Client: What stands out at this site on the target, a Ryr domain-containing protein (ryanodine receptor family) from a Pseudomonadota bacterium?

Consultant: An isoleucine in the loop that ends the chain, offering both a hydrophobic side chain and a backbone to hydrogen-bond with. The rest of the site is mostly helical. All structures and binding effects here come from computation, with no experiment behind them.

Client: The target's sequence is: MTEKENNLLEEISKLIHDEWVEWAQQIEHEVADDRKARWQTVYCDYEDLSEEMKEKDRVYGRKVLSMLKDRGIL

The starting minibinder, 89 residues long, is: GVIEKLKKGIKIIKKALAKVENPKDKKYLFEILLAAKIILLIPKKGEADYKKALELIIEIIKKAIENGNVNKKSFKELLEFFEEIKKKV

Computed backbone of the complex, before any changes:
């Protein structure tokens, strides 16, 4: 991947994570305590995640990037 | 232009997400929100085809109206909003 594509991958991965955290915080009162506890371990900005956790978001980010290319948006 | 109108669309969708209770409304609004935000991440130097990007957003809205059990009046208004943006691209 090019430097531009790597930068876009990181921004997409960040967006996915940060939006998920915002959503999870809004509905956490509706989920079971064990699920809520697991969620809290990643309640931070994408930049503060371990590389292992960032890589989980990058899996989704790569799928989004591939879809954008397939549809001719990129 | 298109960037400012997309940002306006994002604000509208975020306000709607705060108010809607129907899970199908939430699901599709969240998908549209993400799509609009991702499009804004793409560099402006002609690397993105905004017309095709807006077609993706419109496709999601049309699927929601057709098969999604959403508030159709609200989603048709959203459809008109994004179709108007696409006309100017």
């Amino acid at each position: 991947m090019t430097e531009k594509e790597n930068n876009l991958l990181e921004e997409i991965s960040k967006l996915i994570h940060d939006e998920w955290v915002e959503w999870a915080q809004q509905i956490e009162h509706e989920v079971a305590d064990d699920r809520k506890a697991r969620w809290q371990t990643v309640y931070c900005d994408y930049e503060d995640l371990s590389e292992e956790m960032k890589e989980k978001d990058r899996v989704y980010g790569r799928k989004v990037l591939s879809m954008l290319k397939d549809r001719g948006i990129l | 232009g298109v960037i400012e109108k997309l940002k306006k669309g994002i604000k509208i969708i975020k306000k709607a997400l705060a108010k809607v209770e129907n899970p199908k409304d939430k699901k599709y609004l969240f998908e549209i929100l993400l799509a609009a935000k991702i499009i804004l991440l793409i560099p402006k130097k002609g690397e993105a085809d905004y017309k095709k990007a807006l077609e993706l957003i419109i496709e999601i809205i049309k699927k929601a109206i057709e098969n999604g059990n959403v508030n159709k009046k609200s989603f048709k208004e959203l459809l008109e909003f994004f179709e108007e943006i696409k006309k100017k691209v």

Each mutant is made from the running best and compared with it. What about L to E at position 41 with A to S at position 53?

Consultant: The binder's L41, in helix 2, packs against the target's E11, I12 and L15; its A53, in helix 3, touches that loop isoleucine, I73. The pair is expected to hurt, and no reliable pose emerges. Both edits plausibly put polar groups against hydrophobic surface.

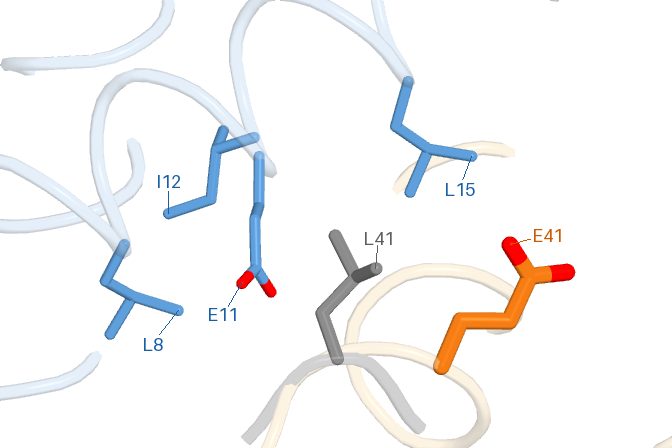
L to E at position 41 near target L8, E11, I12 and L15, with the old side chain gray, the new orange and target residues blue. The close-ups each come from a single predicted structure, whose polar contacts are dashed; the description keeps to bonds found in a majority of the models.

Client: And F to P at position 30 with D to E at position 49?

Consultant: F30, in helix 2, rests on target E19, while loop residue D49 packs on target I73 and hydrogen-bonds with it, backbone to backbone. Predicted affinity is lower, and the placement is uncertain. Proline may disrupt the helix, though the edits aren't separated.

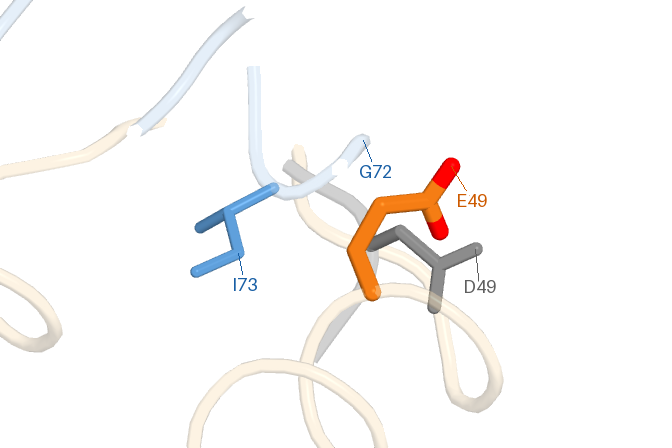
D to E at position 49 beside target G72 and I73.

Client: F to S at position 30, with A to I at position 48?

Consultant: F30 lies on target E19, and A48, in the loop, only grazes target I73. This mutant is predicted to strengthen binding and becomes the running best. S30 has no steady contact, but I48 packs on I73. Added hydrophobic contact could explain the gain, although either edit may contribute.

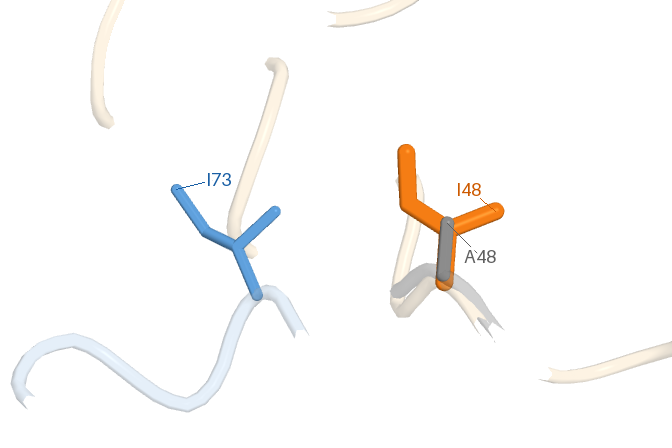
A to I at position 48 beside target I73.

Client: How does K to D at position 52 fare?

Consultant: K52, in helix 3, lies against target G72. The modelled interaction gets much weaker, with no dependable pose. A short, negative side chain may suit this spot poorly.

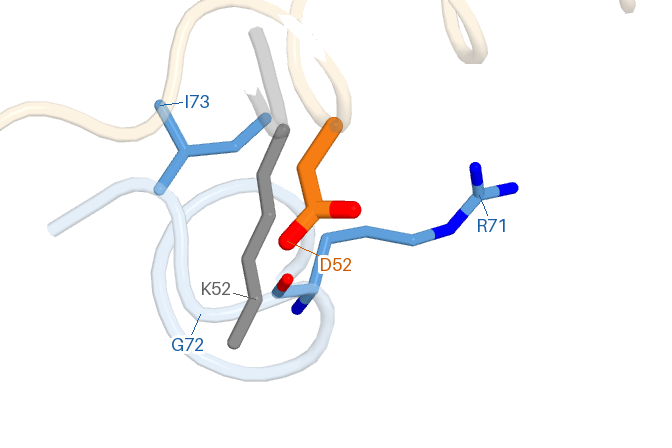
K to D at position 52 near target R71, G72 and I73.

Client: K to Y at position 27?

Consultant: K27, in helix 2, has no steady target contact. The edit is expected to help and is carried forward. Y27 makes no lasting contact either, so the interface doesn't explain the gain.

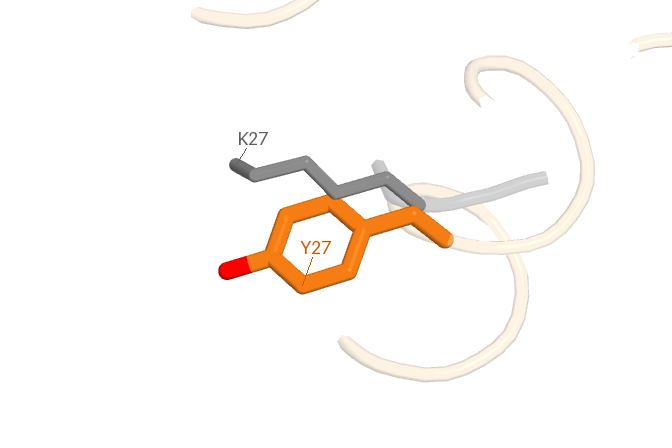
K to Y at position 27, with no target residue close enough to draw.

Client: What about A to Q at position 53 and L to Q at position 56?

Consultant: A53 touches target I73, and L56, a helical turn along, packs on target M67, R71 and I73. Predicted affinity is far lower, and the binder finds no convincing position. Polar glutamines probably fit badly against this largely hydrophobic patch.

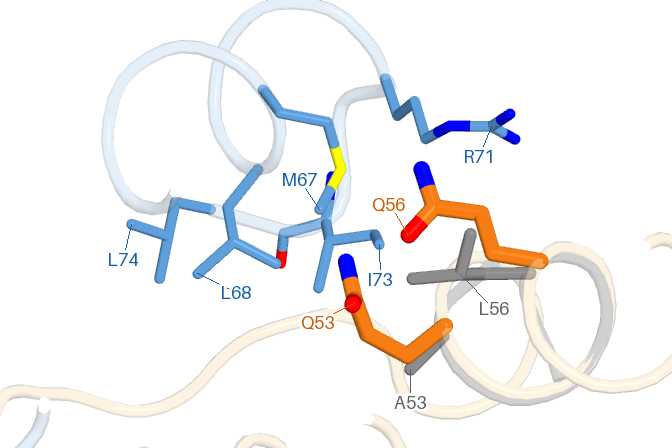
A to Q at position 53 and L to Q at position 56, laid onto the earlier pose near target M67, R71 and I73.

Client: And A to G at position 53 alone?

Consultant: A53 meets target I73 with just a methyl group. Removing it is predicted to weaken binding greatly, leaving the pose uncertain. Glycine likely costs both packing and helix stability.

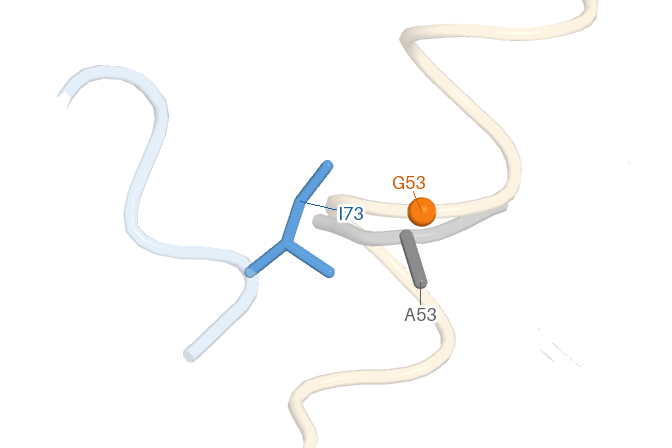
A to G at position 53 beside target I73.

Client: Suppose A to G at position 53 comes with D to N at position 49?

Consultant: A53 packs on target I73, and D49 holds that residue's backbone. The modelled interaction gets weaker, though less drastically than with glycine alone. N49 keeps the hydrogen bond and packs on I73, G53 hardly reaches it, and binder I38 gains target L68. Asparagine may partly offset the missing methyl.

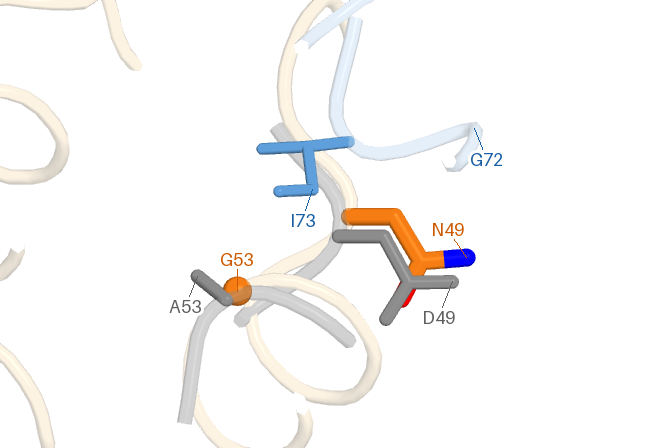
D to N at position 49 and A to G at position 53 near target G72 and I73.

Client: L to A at position 56 with E to K at position 59?

Consultant: L56 covers target M67, R71 and I73, and E59, also in helix 3, forms a salt bridge with R71. This is expected to hurt badly. No trustworthy pose remains, perhaps because alanine gives up packing while lysine repels the arginine.

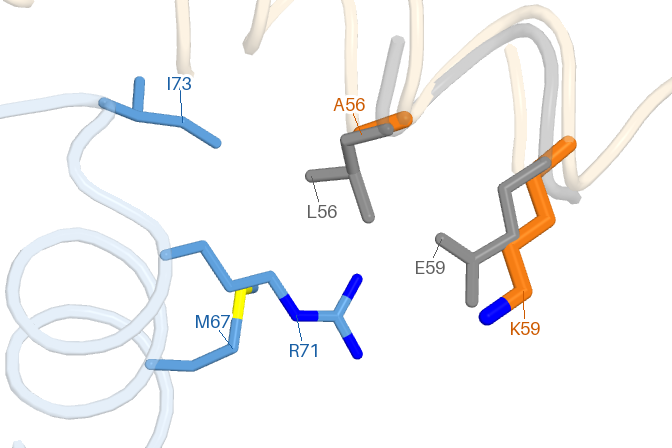
L to A at position 56 and E to K at position 59 near target M67, R71 and I73.

Client: L to Y at position 41 with I to L at position 42?

Consultant: L41 sits on target E11, I12 and L15, and loop residue I42 on target L8 and L74. Predicted affinity is much lower, without a reliable placement. Both replacements are largely hydrophobic, so shape may be the problem.

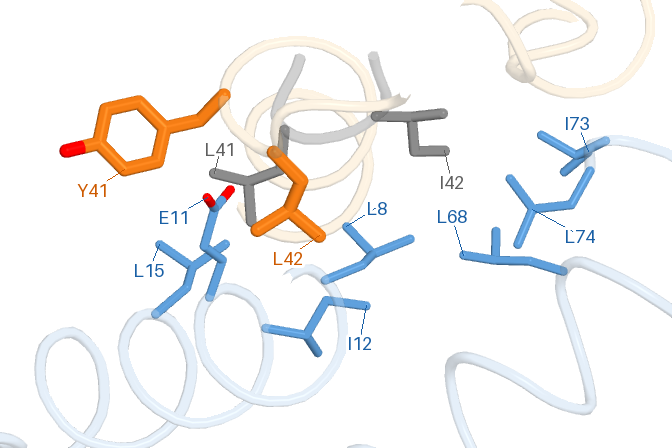
L to Y at position 41 and I to L at position 42, laid onto the earlier pose near target L8, I12, L15 and L74.

Client: What does K to L at position 52 do?

Consultant: K52 contacts target G72. The edit is predicted to weaken binding sharply. L52 still touches G72, so the contacts don't account for it. Since aspartate also fares poorly, length or positive charge may matter.

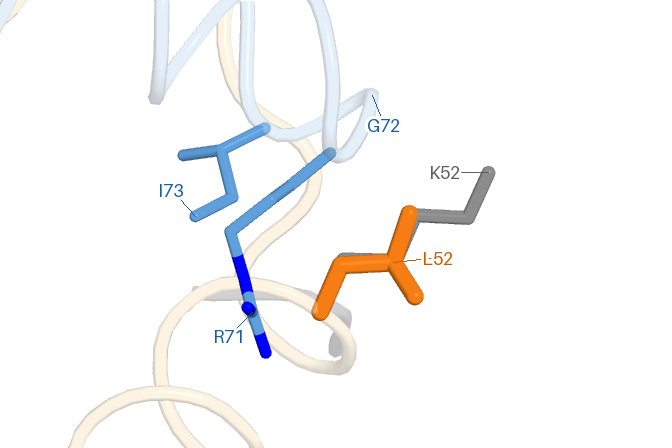
K to L at position 52 near target R71, G72 and I73.

Client: L to E at position 41, this time with E to D at position 59?

Consultant: L41 packs on target E11, I12 and L15, while E59 pairs with target R71. The modelled interaction gets far weaker, and the docking is unresolved. Glutamate could repel E11, and aspartate may be too short for the salt bridge.

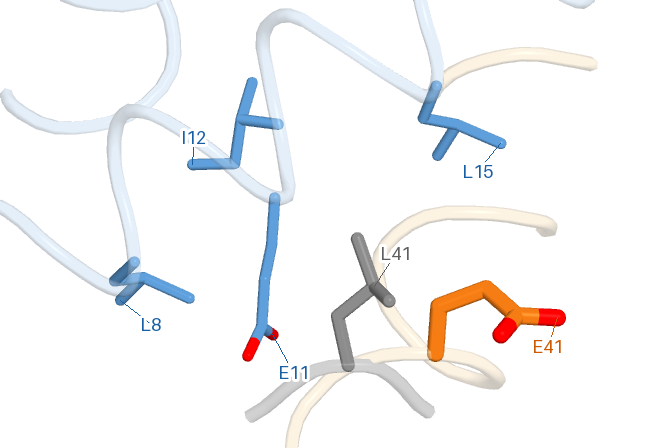
L to E at position 41 near target L8, E11, I12 and L15.

Client: How about E to L at position 47, A to G at position 53 and E to K at position 66?

Consultant: Loop residue E47 makes a salt bridge with target K4, A53 touches target I73, and E66, in helix 3, has no steady partner. The trio is expected to hurt severely and yields no credible pose. The glycine alone does similar damage, so this says little about the others.

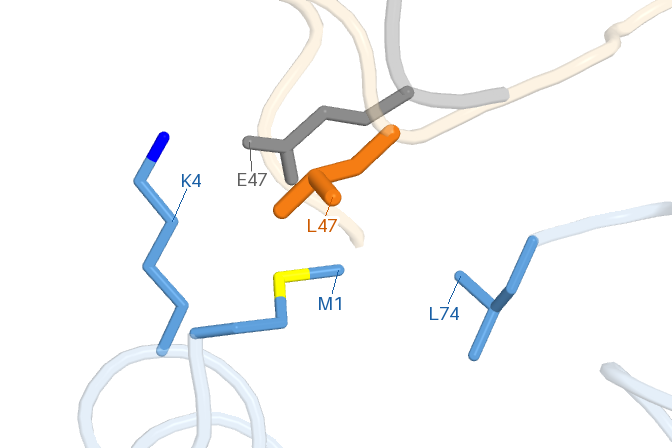
E to L at position 47 near target M1, K4 and L74.

Client: L to Y at position 33 with K to Y at position 52?

Consultant: L33, in helix 2, makes no lasting target contact, and K52 rests on target G72. Predicted affinity is far lower, with the placement in doubt. That fits a preference for positive charge at 52, though Y33 may share the blame.

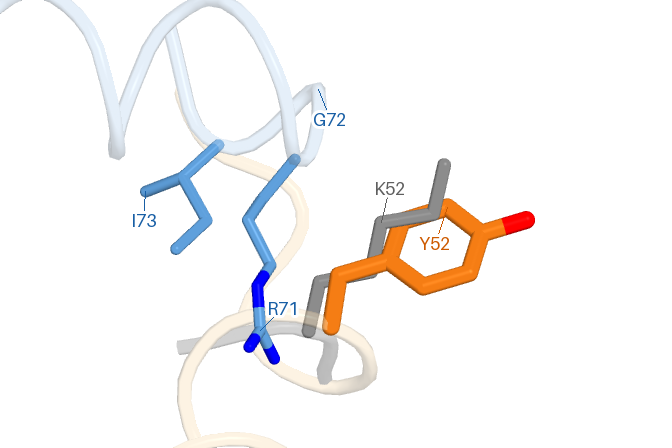
K to Y at position 52 near target R71, G72 and I73.

Client: A to F at position 16, L to K at position 17 and K to I at position 26?

Consultant: A16 and L17, in helix 1, and K26, in helix 2, all lack steady target contacts. The modelled interaction gets stronger, making this the running best. K17 forms a salt bridge with target E22, packs on target Q26 and hydrogen-bonds to its backbone. I26 packs on target Q26 and I27, while F16 has no steady partner. Binder L34 gains target E19, and A53 loses I73. The wider interface probably helps, but no edit can be singled out.

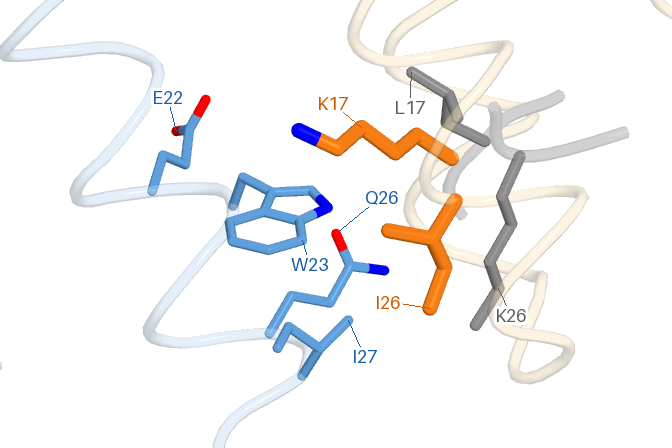
L to K at position 17 and K to I at position 26 near target E22, W23, Q26 and I27.

Client: K to F at position 37 with I to V at position 38?

Consultant: In helix 2, K37 packs on target L15 and E19, forming a salt bridge with the latter; I38 packs on target I12, L15 and V64. The pair is predicted to weaken binding greatly, and no firm pose appears. Phenylalanine cannot pair with the acid, and valine may underfill the hydrophobic patch.

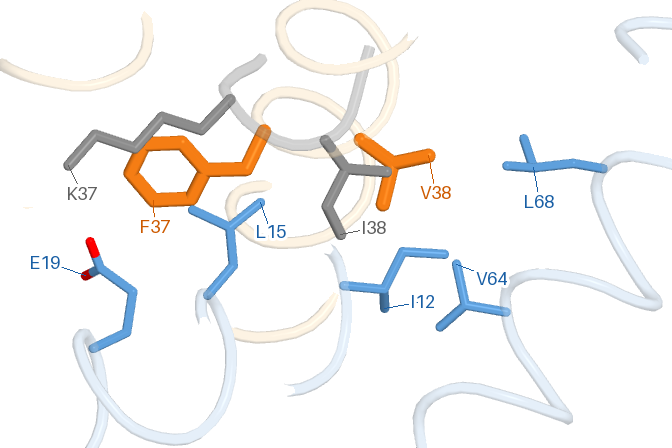
K to F at position 37 and I to V at position 38 near target I12, L15, E19 and V64.

Client: And I to W at position 26?

Consultant: I26 lies on target Q26 and I27. The edit is expected to hurt. W26 packs on target W23 instead, binder K17 loses Q26, and L34 loses E19. The bulky ring seems to displace its neighbours' contacts.

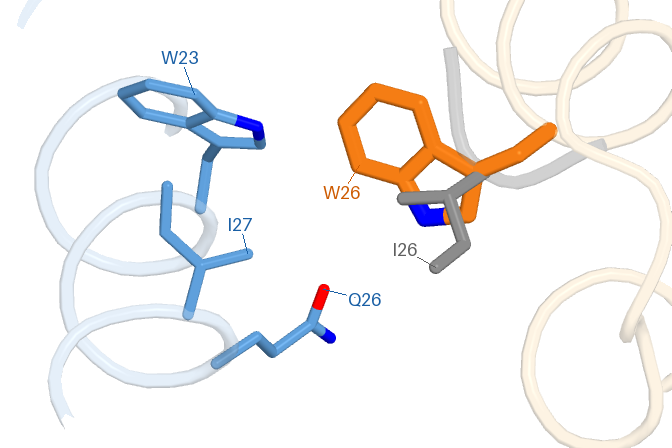
I to W at position 26 near target W23, Q26 and I27.

Client: L to N at position 33 with K to R at position 52?

Consultant: L33 now just brushes target E19, and K52 touches target G72. Predicted affinity is higher, so both edits are kept. N33 packs on and hydrogen-bonds to E19, and R52 reaches both G72 and I73. Binder K17 gains a salt bridge with E19, and S30 packs on E19 and W23, while K17 stops packing on Q26 and K37 on E19. Polar partners for the acid and a retained charge at 52 could both contribute.

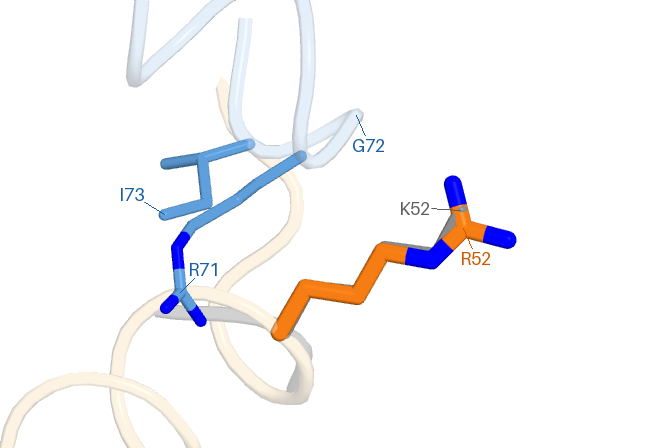
K to R at position 52 near target R71, G72 and I73.

Client: K to E at position 44?

Consultant: K44, in the loop, has no steady target contact. Predicted affinity is essentially unchanged, and the running best stays. E44 only skims target K4, probably too lightly to matter.

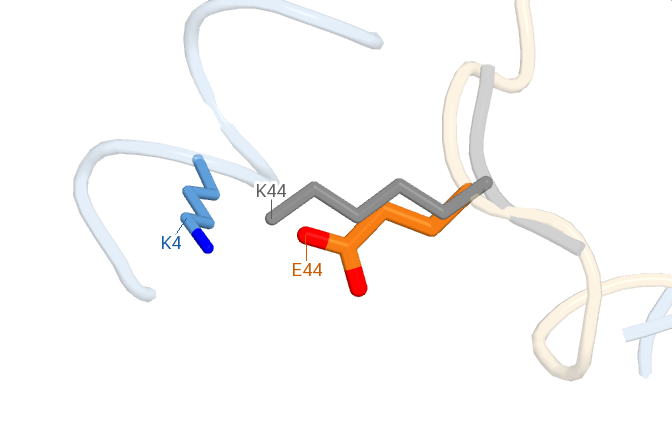
K to E at position 44 near target K4.

Client: Which design is best overall?

Consultant: The one carrying F16, K17, I26, Y27, S30, N33, I48 and R52. Its modelled interaction is far stronger than the starting design's, and its interface is predicted with confidence.

Its sequence is: GVIEKLKKGIKIIKKFKAKVENPKDIYYLSEINLAAKIILLIPKKGEIDYKRALELIIEIIKKAIENGNVNKKSFKELLEFFEEIKKKV

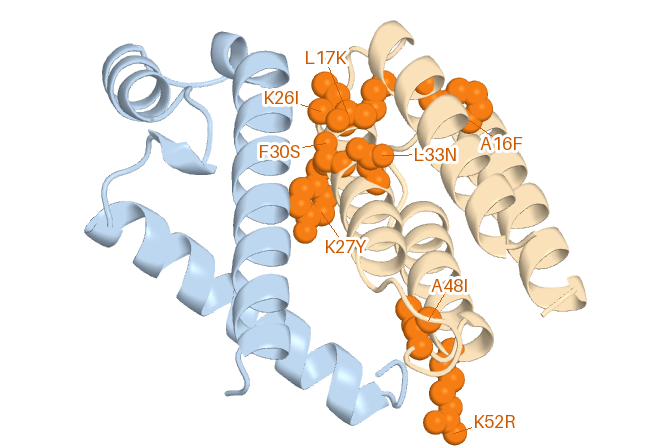
The final complex, with the target pale blue, the binder pale orange and side chains that differ from the start as orange spheres.

Client: So what does this target want from a binder?

Consultant: The predictions favor aliphatic side chains at binder positions 34, 38, 41 and 42, over the target's L8, I12, L15, I16, V64 and L74. Around target I73, they favor binder I48, A53 and L56, a backbone hydrogen bond from position 49, and a long, positive residue at 52.

They also favor polar partners around that core: binder K17, N33 and K37 for target E19, with K17 also serving E22, E47 for target K4, and E59 for target R71. Isoleucine at 26 extends the packing to target Q26 and I27.

The clearest things to avoid are glycine at 53, aspartate or leucine at 52, and tryptophan at 26. Charge or extra bulk at 41, a small or polar residue at 56, and proline at 30 also look unfavorable, though that evidence comes only from combined edits.